Researcher: The surface this antibody Fv covers takes in the N-terminal segment, several strands and an acidic loop of a bacterial ChsH2 C-terminal OB-fold domain-containing protein.

The target is: MRREHFGERVTGTVYTETVVHLAPEAFAKDVPYQVVIVTLEDGTRITGRMVDDRVSIGDPVERVDVHDEVPFFQKAPSQLT

The starting Fv is: VH: QVQLQESGPGLVKPSETLSLTCTVSGFSMPTYAIHWVRQAPGKGLEWLGVIKTSGDAYYNTPFTSRLTISVDTSKNQFSLKLSSVTAADTAVYYCARLSSLRNSHWGQGTLVTVSS VL: EIVLTQSPDFQSVTPKEKVTITCRASQSVKSDLHWYQQKPDQSPKLLIKHASNLVSGIPSRFSGSGSGTDFTLTINSLEAEDAATYYCQQSRLQPRTFGQGTKLEIK

Computed backbone of the complex, before any changes:
Amino acid sequence: MRREHFGERVTGTVYTETVVHLAPEAFAKDVPYQVVIVTLEDGTRITGRMVDDRVSIGDPVERVDVHDEVPFFQKAPSQLT
Amino acid sequence: QVQLQESGPGLVKPSETLSLTCTVSGFSMPTYAIHWVRQAPGKGLEWLGVIKTSGDAYYNTPFTSRLTISVDTSKNQFSLKLSSVTAADTAVYYCARLSSLRNSHWGQGTLVTVSS
Amino acid sequence: EIVLTQSPDFQSVTPKEKVTITCRASQSVKSDLHWYQQKPDQSPKLLIKHASNLVSGIPSRFSGSGSGTDFTLTINSLEAEDAATYYCQQSRLQPRTFGQGTKLEIK
Repeated sequence: MRREHFGERVTGTVYTETVVHLAPEAFAKDVPYQVVIVTLEDGTRITGRMVDDRVSIGDPVERVDVHDEVPFFQKAPSQLT
Repeated sequence: QVQLQESGPGLVKPSETLSLTCTVSGFSMPTYAIHWVRQAPGKGLEWLGVIKTSGDAYYNTPFTSRLTISVDTSKNQFSLKLSSVTAADTAVYYCARLSSLRNSHWGQGTLVTVSS
Repeated sequence: EIVLTQSPDFQSVTPKEKVTITCRASQSVKSDLHWYQQKPDQSPKLLIKHASNLVSGIPSRFSGSGSGTDFTLTINSLEAEDAATYYCQQSRLQPRTFGQGTKLEIK
């Protein structure tokens, strides 16, 4: 499968997640959305949001955007799991 | 209300490039993804690829050499180009927002026929 | 790539009867399995997300179950309007994949 990736590749594993159903007014139009804490390859952890799809703890993810200083992640391609 | 609309020529000659546009309206999310799916007449659904508003894209293996998906966020437009088409590429082409957290949204689809 | 195999390919059914459609994945998709309905000349319509979550506005006669590799869509009391083709779709891995479809017709 071919992919195109823009910017620095930032990959990691979902450490914890939660689905937000009720949010402050600034984000009310976005609900439901999933917040994740991602353990990066260097061991550091960052908080971000998923683009559209839901993930589980242990899933591989990669950053695809940063919007208003919030990292956005998608499921990373898995060769064999 | 989110809406997706496919547009482009309905007839393409063999060996030429199929070119489609998906225009999205009513979307207020900061970042989202648009998937392209096609369906040959009387056949099942075939996933072609996905692109994010950032331009990050994934292409299904059979199409890696012929398919390009792109985005112009200033116009809320996503584009698909499939080169070197044959009769096997005749299908209804859909753009879709496939969200497992929310309902999905599909365009109405556009039939592209590859014929001399 | 995750292959989804549906069964049956086709079924002719009597109204009010229970219909069961299965989807088997070639490897675990956990609960990342979704069901779509497609009527002739229409776009697919999401019925069930995450194996068992009924989408708002979908009649309660539709239900889904399963996890891992084996999933089932059930229509408890078939209505004439349920004549359609049904697809399972996995969102666990890229590429996304669909089952080959199950066509239901009314006797």

Modeller: Every binding verdict here rests on predicted structures, so structures and outcomes alike are computed, not measured. Numbering runs sequentially along each chain. Binder residues carry VH or VL; all others are the target's.

Researcher: Would VH p.Gly55Lys + p.Asp56Leu + p.Leu98Ile + VL p.Ser91Gly be a stronger or weaker candidate?

Modeller: Neither; it is predicted to be about equivalent, so the start remains the parent sequence, our best so far. VH Leu56 gives up hydrogen bonds to His5 and Gln74 but rests against Arg3, His5 and Val64 and removes a negative charge near Glu62, perhaps an even trade. The other mutated residues keep similar contacts.

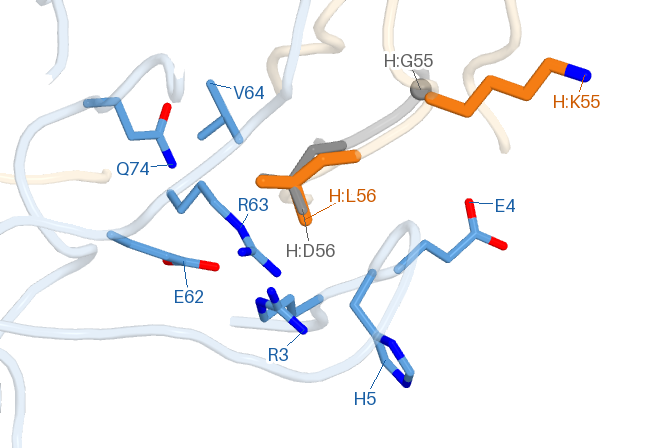
VH p.Gly55Lys + p.Asp56Leu near His5, Glu62 and Val64, with old side chains gray, new ones orange and target residues blue. Dashes in these pictures mark polar contacts in a single prediction; the text goes by what most predictions agree on, which may be fewer bonds.

Researcher: Would VH p.Asp56Gln + VL p.Ser91Trp tighten or loosen the grip?

Modeller: Loosen it, by prediction. VH Asp56 normally bonds to His5 and Gln74, and the VL Ser91 backbone to Lys75. This mutant cannot be placed reliably, so contacts offer no explanation.

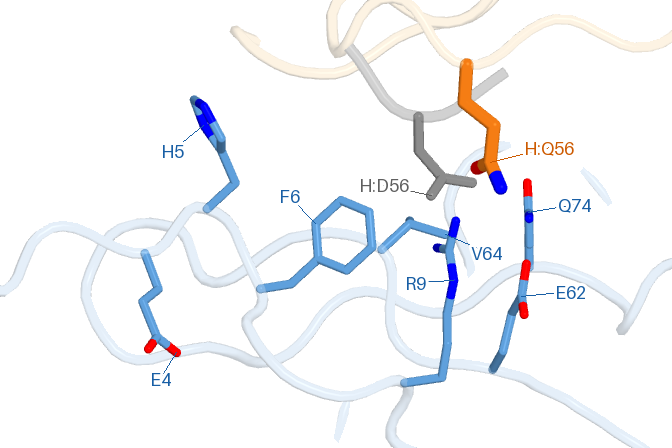
VH p.Asp56Gln with His5, Glu62 and Gln74.

Researcher: Characterise the effect of VH p.Met29Pro + p.Asp56Trp + p.Ala57Lys + VL p.Lys30Gly.

Modeller: Unfavourable: predicted binding suffers. Glycine cannot keep the VL Lys30 salt bridge to Asp59, but the binding arrangement is too uncertain to blame any one mutation.

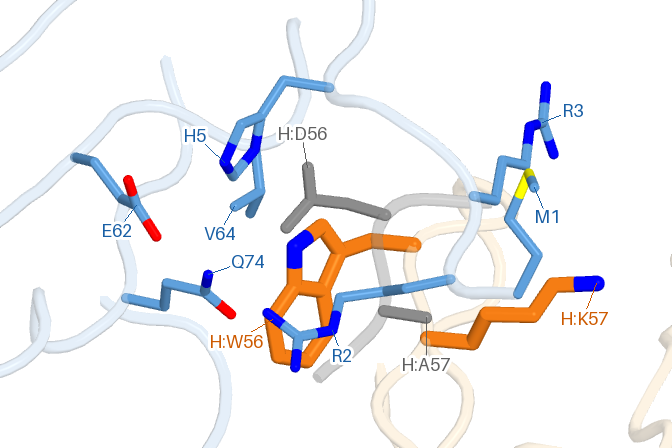
VH p.Asp56Trp + p.Ala57Lys with Arg3, His5 and Val64.

Researcher: What is the expected outcome of VH p.Ser54Arg?

Modeller: Probably improved binding in the model, making this the parent sequence. Serine bonds to the Val64 backbone; the longer arginine reaches the Glu8 backbone, despite nearby Arg9. VH Lys52 also gains a salt bridge to Asp53, so the benefit may be partly indirect.

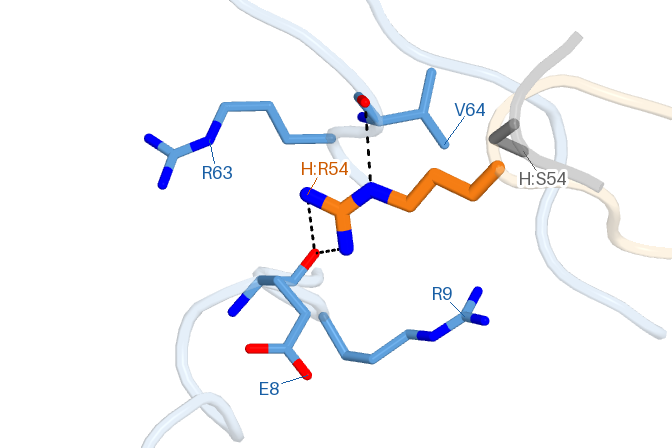
VH p.Ser54Arg near Glu8, Arg9 and Val64, with the old binder laid onto the new pose.

Researcher: Up, down or flat for VH p.Thr31Val?

Modeller: Predicted binding goes up, and the mutation is kept. Threonine lies against Val51, Asp65 and Phe72; valine meets Val51, Val64 and Asp65. A methyl in place of a hydroxyl plausibly suits this largely nonpolar patch.

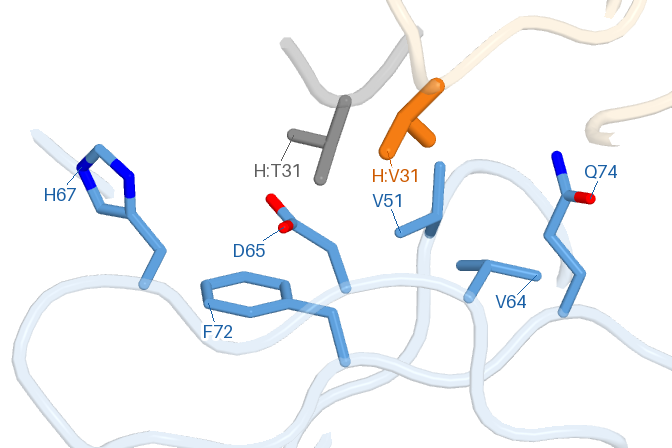
VH p.Thr31Val among Val51, Val64, Asp65 and Phe72.

Researcher: Is VH p.Asp56Trp + VL p.Leu93Asp a stronger or weaker candidate?

Modeller: Weaker, the prediction suggests. VH residue 56 trades the salt bridge it now makes with Arg9 for contact with Arg3, His5 and Val64, and the pose moves. VL Asp93 hydrogen-bonds to Ser78, which leucine only brushes. The bulky tryptophan may be the cost, though it is not isolated.

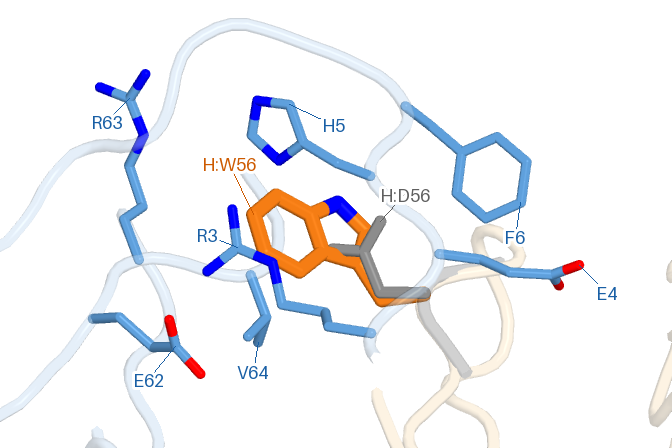
VH p.Asp56Trp near Arg3, His5 and Val64, with the old binder laid onto the new pose.

Researcher: Would VH p.Met29Pro + p.Arg54Ser + VL p.Leu93Asp + p.Gln94Tyr tighten or loosen the grip?

Modeller: Tighten it, as modelled, and all four carry forward. The binder repositions, and the restored VH Ser54 bonds to the Val64 backbone again. Previously idle positions engage: VH Pro29 meets Asp30 and Phe72, while VL Tyr94 lies against Met1 and Pro77 and bonds to Asp53. VL Asp93 bonds to Ser78. No single mutation can take the credit.

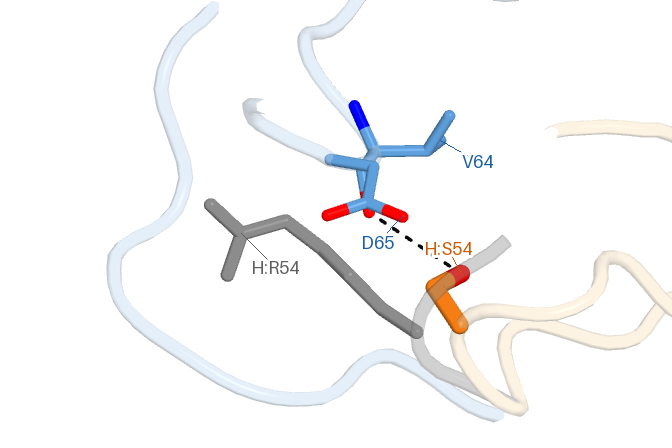
VH p.Arg54Ser beside Val64 and Asp65, with the old binder laid onto the new pose.

Researcher: How would you characterise VH p.Asp56Arg?

Modeller: Unfavourable: computed binding suffers. Arginine pairs with Glu62 but loses aspartate's bond to His5 and brings positive charge near Arg9. The backbone bond from VH Ala57 to Glu4 also goes. These costs apparently outweigh the salt bridge.

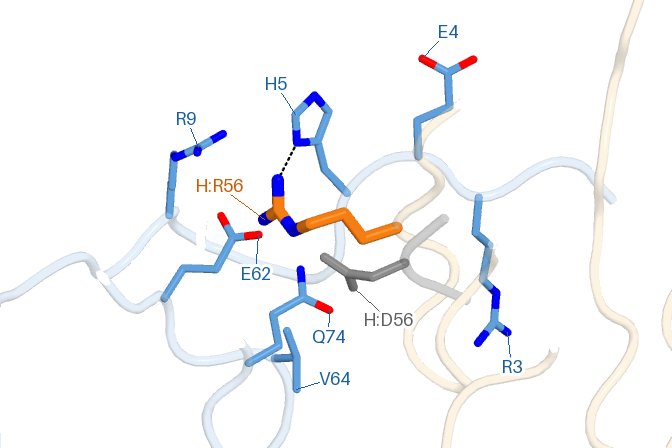
VH p.Asp56Arg with His5, Arg9 and Glu62.

Researcher: What do you expect from VH p.Asp56Lys?

Modeller: Diminished binding is expected. Lysine also sits near Arg9, without pairing with Glu62, and the same His5 and Glu4 bonds disappear. Positive charge seems ill suited here.

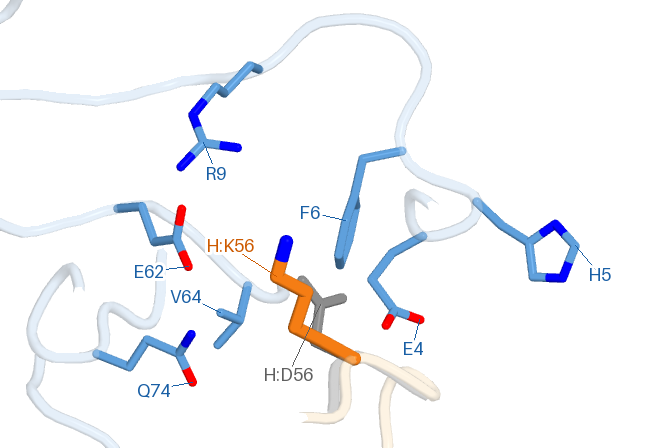
VH p.Asp56Lys with Glu4, His5 and Arg9.

Researcher: Up, down or flat for VH p.Lys52His + p.Ser54Asn + p.Ser100Asp + VL p.Arg96Gly?

Modeller: Down, by prediction. VH His52 lacks lysine's bond to Gln74, VH Asn54 lacks serine's to the Val64 backbone, and VL Gly96 forfeits the Asp53 salt bridge. VH Asp100 gains bonds to the Asp52 and Arg54 backbones but sits near like-charged Asp53. Several of these changes could contribute.

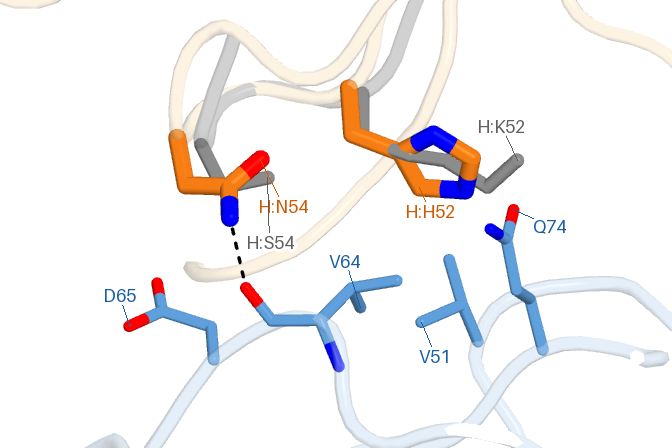
VH p.Lys52His + p.Ser54Asn near Val51, Val64, Asp65 and Gln74.

Researcher: Would VH p.Ala57Thr + p.Tyr58Arg + p.Leu101Tyr + VL p.Asp93Gly be stronger or weaker?

Modeller: Far weaker in the prediction. VH Thr57 loses the Glu4 backbone bond, VH Arg58 pairs with Glu62 but abandons Met1 and Arg3, and VL Gly93 releases Ser78. VH Tyr101 spreads across the acidic loop at Asp52 and Asp53, but added contact need not mean a better fit.

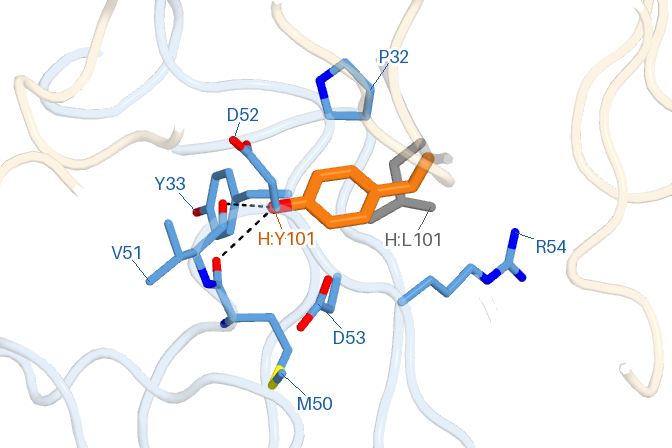
VH p.Leu101Tyr among Tyr33, Met50, Val51, Asp52 and Arg54.

Researcher: Does VH p.Ala57Lys tighten or loosen the grip?

Modeller: Likely neither, as modelled, so the parent sequence stays. The Glu4 backbone bond survives and lysine adds contact with that residue, while gains and losses elsewhere seem to balance.

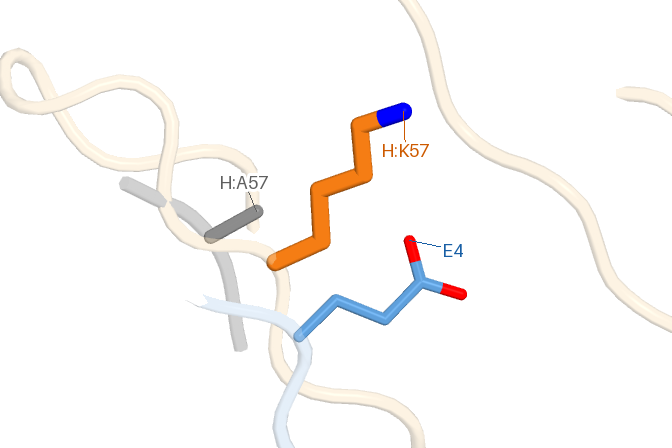
VH p.Ala57Lys beside Glu4.

Researcher: Characterise the effect of VH p.Lys52Phe + p.Ser100Glu.

Modeller: Favourable: predicted binding improves, giving a new parent sequence. VH Phe52 loses the Gln74 hydrogen bond but nestles against Val51, Val64 and Gln74, a plausible home for a ring. Where serine only grazes the loop, VH Glu100 bonds to the Asp52 and Arg54 backbones and forms a salt bridge with Lys75, despite nearby Asp53. Either mutation, or both, could be responsible.

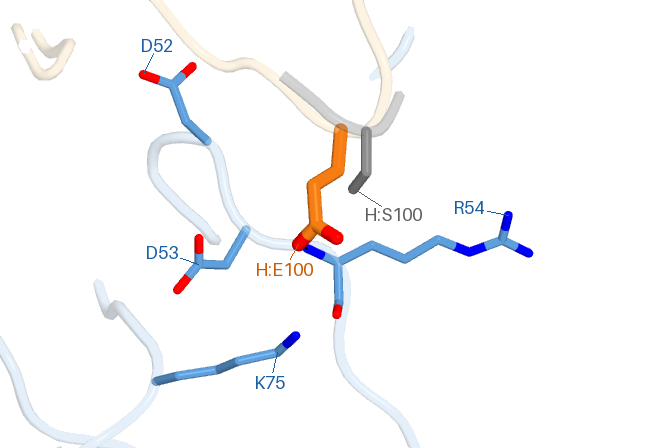
VH p.Ser100Glu with Asp52, Asp53, Arg54 and Lys75.

Researcher: What is the expected outcome of VL p.Pro95Phe?

Modeller: Probably diminished binding, as computed. Both side chains touch Met1, but VH Trp47 and VH Tyr58 lose their hold on it. The larger ring, or the loss of proline's rigidity, may disturb that shared site.

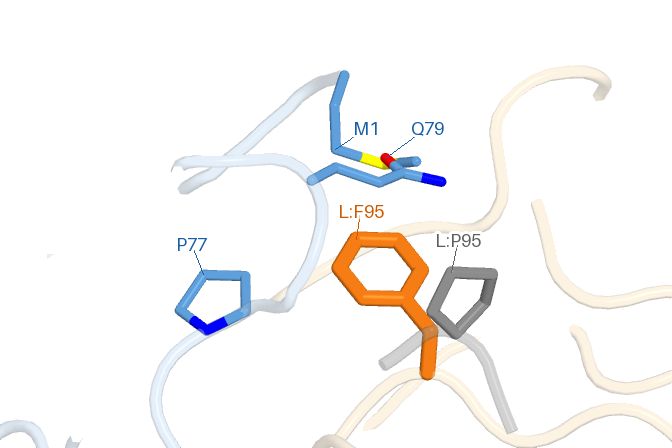
VL p.Pro95Phe with Met1, Pro77 and Gln79.

Researcher: Up, down or flat for VH p.Tyr58His + p.Glu100Ser?

Modeller: Flat, by prediction, and neither is kept. VH His58 still touches Met1 and Arg3, bonding to Arg3 and Gln74 instead of Glu62. VH Ser100 loses the Lys75 salt bridge but keeps the backbone bonds, so that bridge may be dispensable, unless histidine compensates.

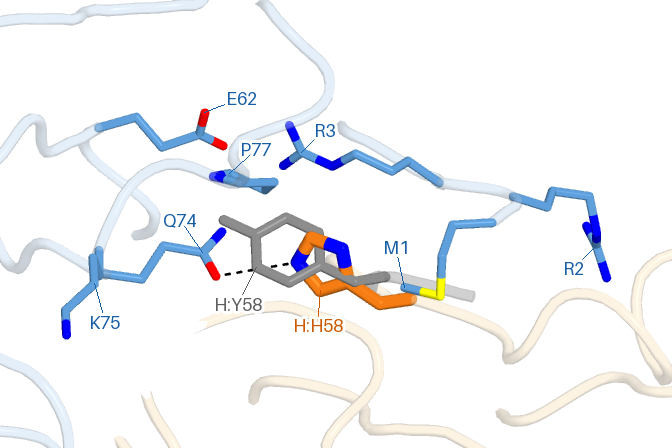
VH p.Tyr58His with Met1, Arg3, Glu62 and Gln74.

Researcher: Which design ranks highest overall?

Modeller: The one carrying VH p.Met29Pro + p.Thr31Val + p.Lys52Phe + p.Ser100Glu + VL p.Leu93Asp + p.Gln94Tyr. It is predicted to be far better than the start, with a confidently modelled interface.

Its sequence is: VH: QVQLQESGPGLVKPSETLSLTCTVSGFSPPVYAIHWVRQAPGKGLEWLGVIFTSGDAYYNTPFTSRLTISVDTSKNQFSLKLSSVTAADTAVYYCARLSELRNSHWGQGTLVTVSS VL: EIVLTQSPDFQSVTPKEKVTITCRASQSVKSDLHWYQQKPDQSPKLLIKHASNLVSGIPSRFSGSGSGTDFTLTINSLEAEDAATYYCQQSRDYPRTFGQGTKLEIK

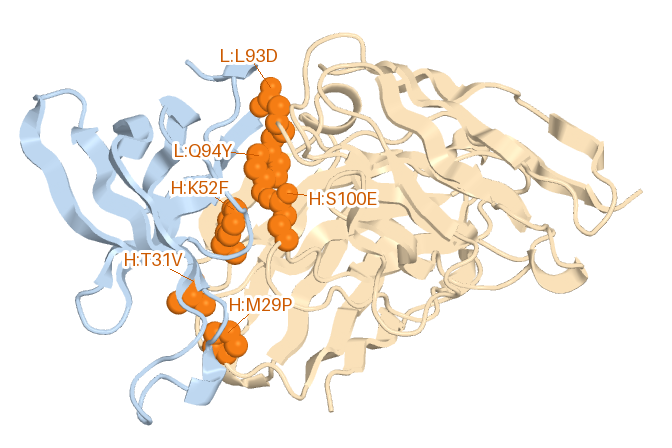
The whole final complex, with the target pale blue, the binder pale orange and side chains that differ from the start as orange spheres.

Researcher: What does this target want from a binder?

Modeller: The predictions favour nonpolar side chains against the patch around Val51 and Val64: valine at VH 31, supported on its own, and phenylalanine at VH 52, supported only in combination. Along the N-terminal segment they favour backbone pairing from VH 57 and VH 59, a ring at VH 58, and VL Pro95 beside Met1.

At the acidic loop, the favoured design pairs VH Arg97 with Asp52 and VL Arg96 with Asp53, while glutamate at VH 100, or perhaps serine, bonds to the backbone. VL Asp93 and VL Tyr94 add hydrogen bonding and aromatic contact around Ser78 and Pro77, though their separate worth is unknown.

At VH 56 the predictions favour keeping aspartate, with leucine tolerated in one combination. They argue against arginine or lysine there, against phenylalanine at VL 95 and, less certainly, against tryptophan at VH 56 or glycine in place of the binder's salt-bridging side chains.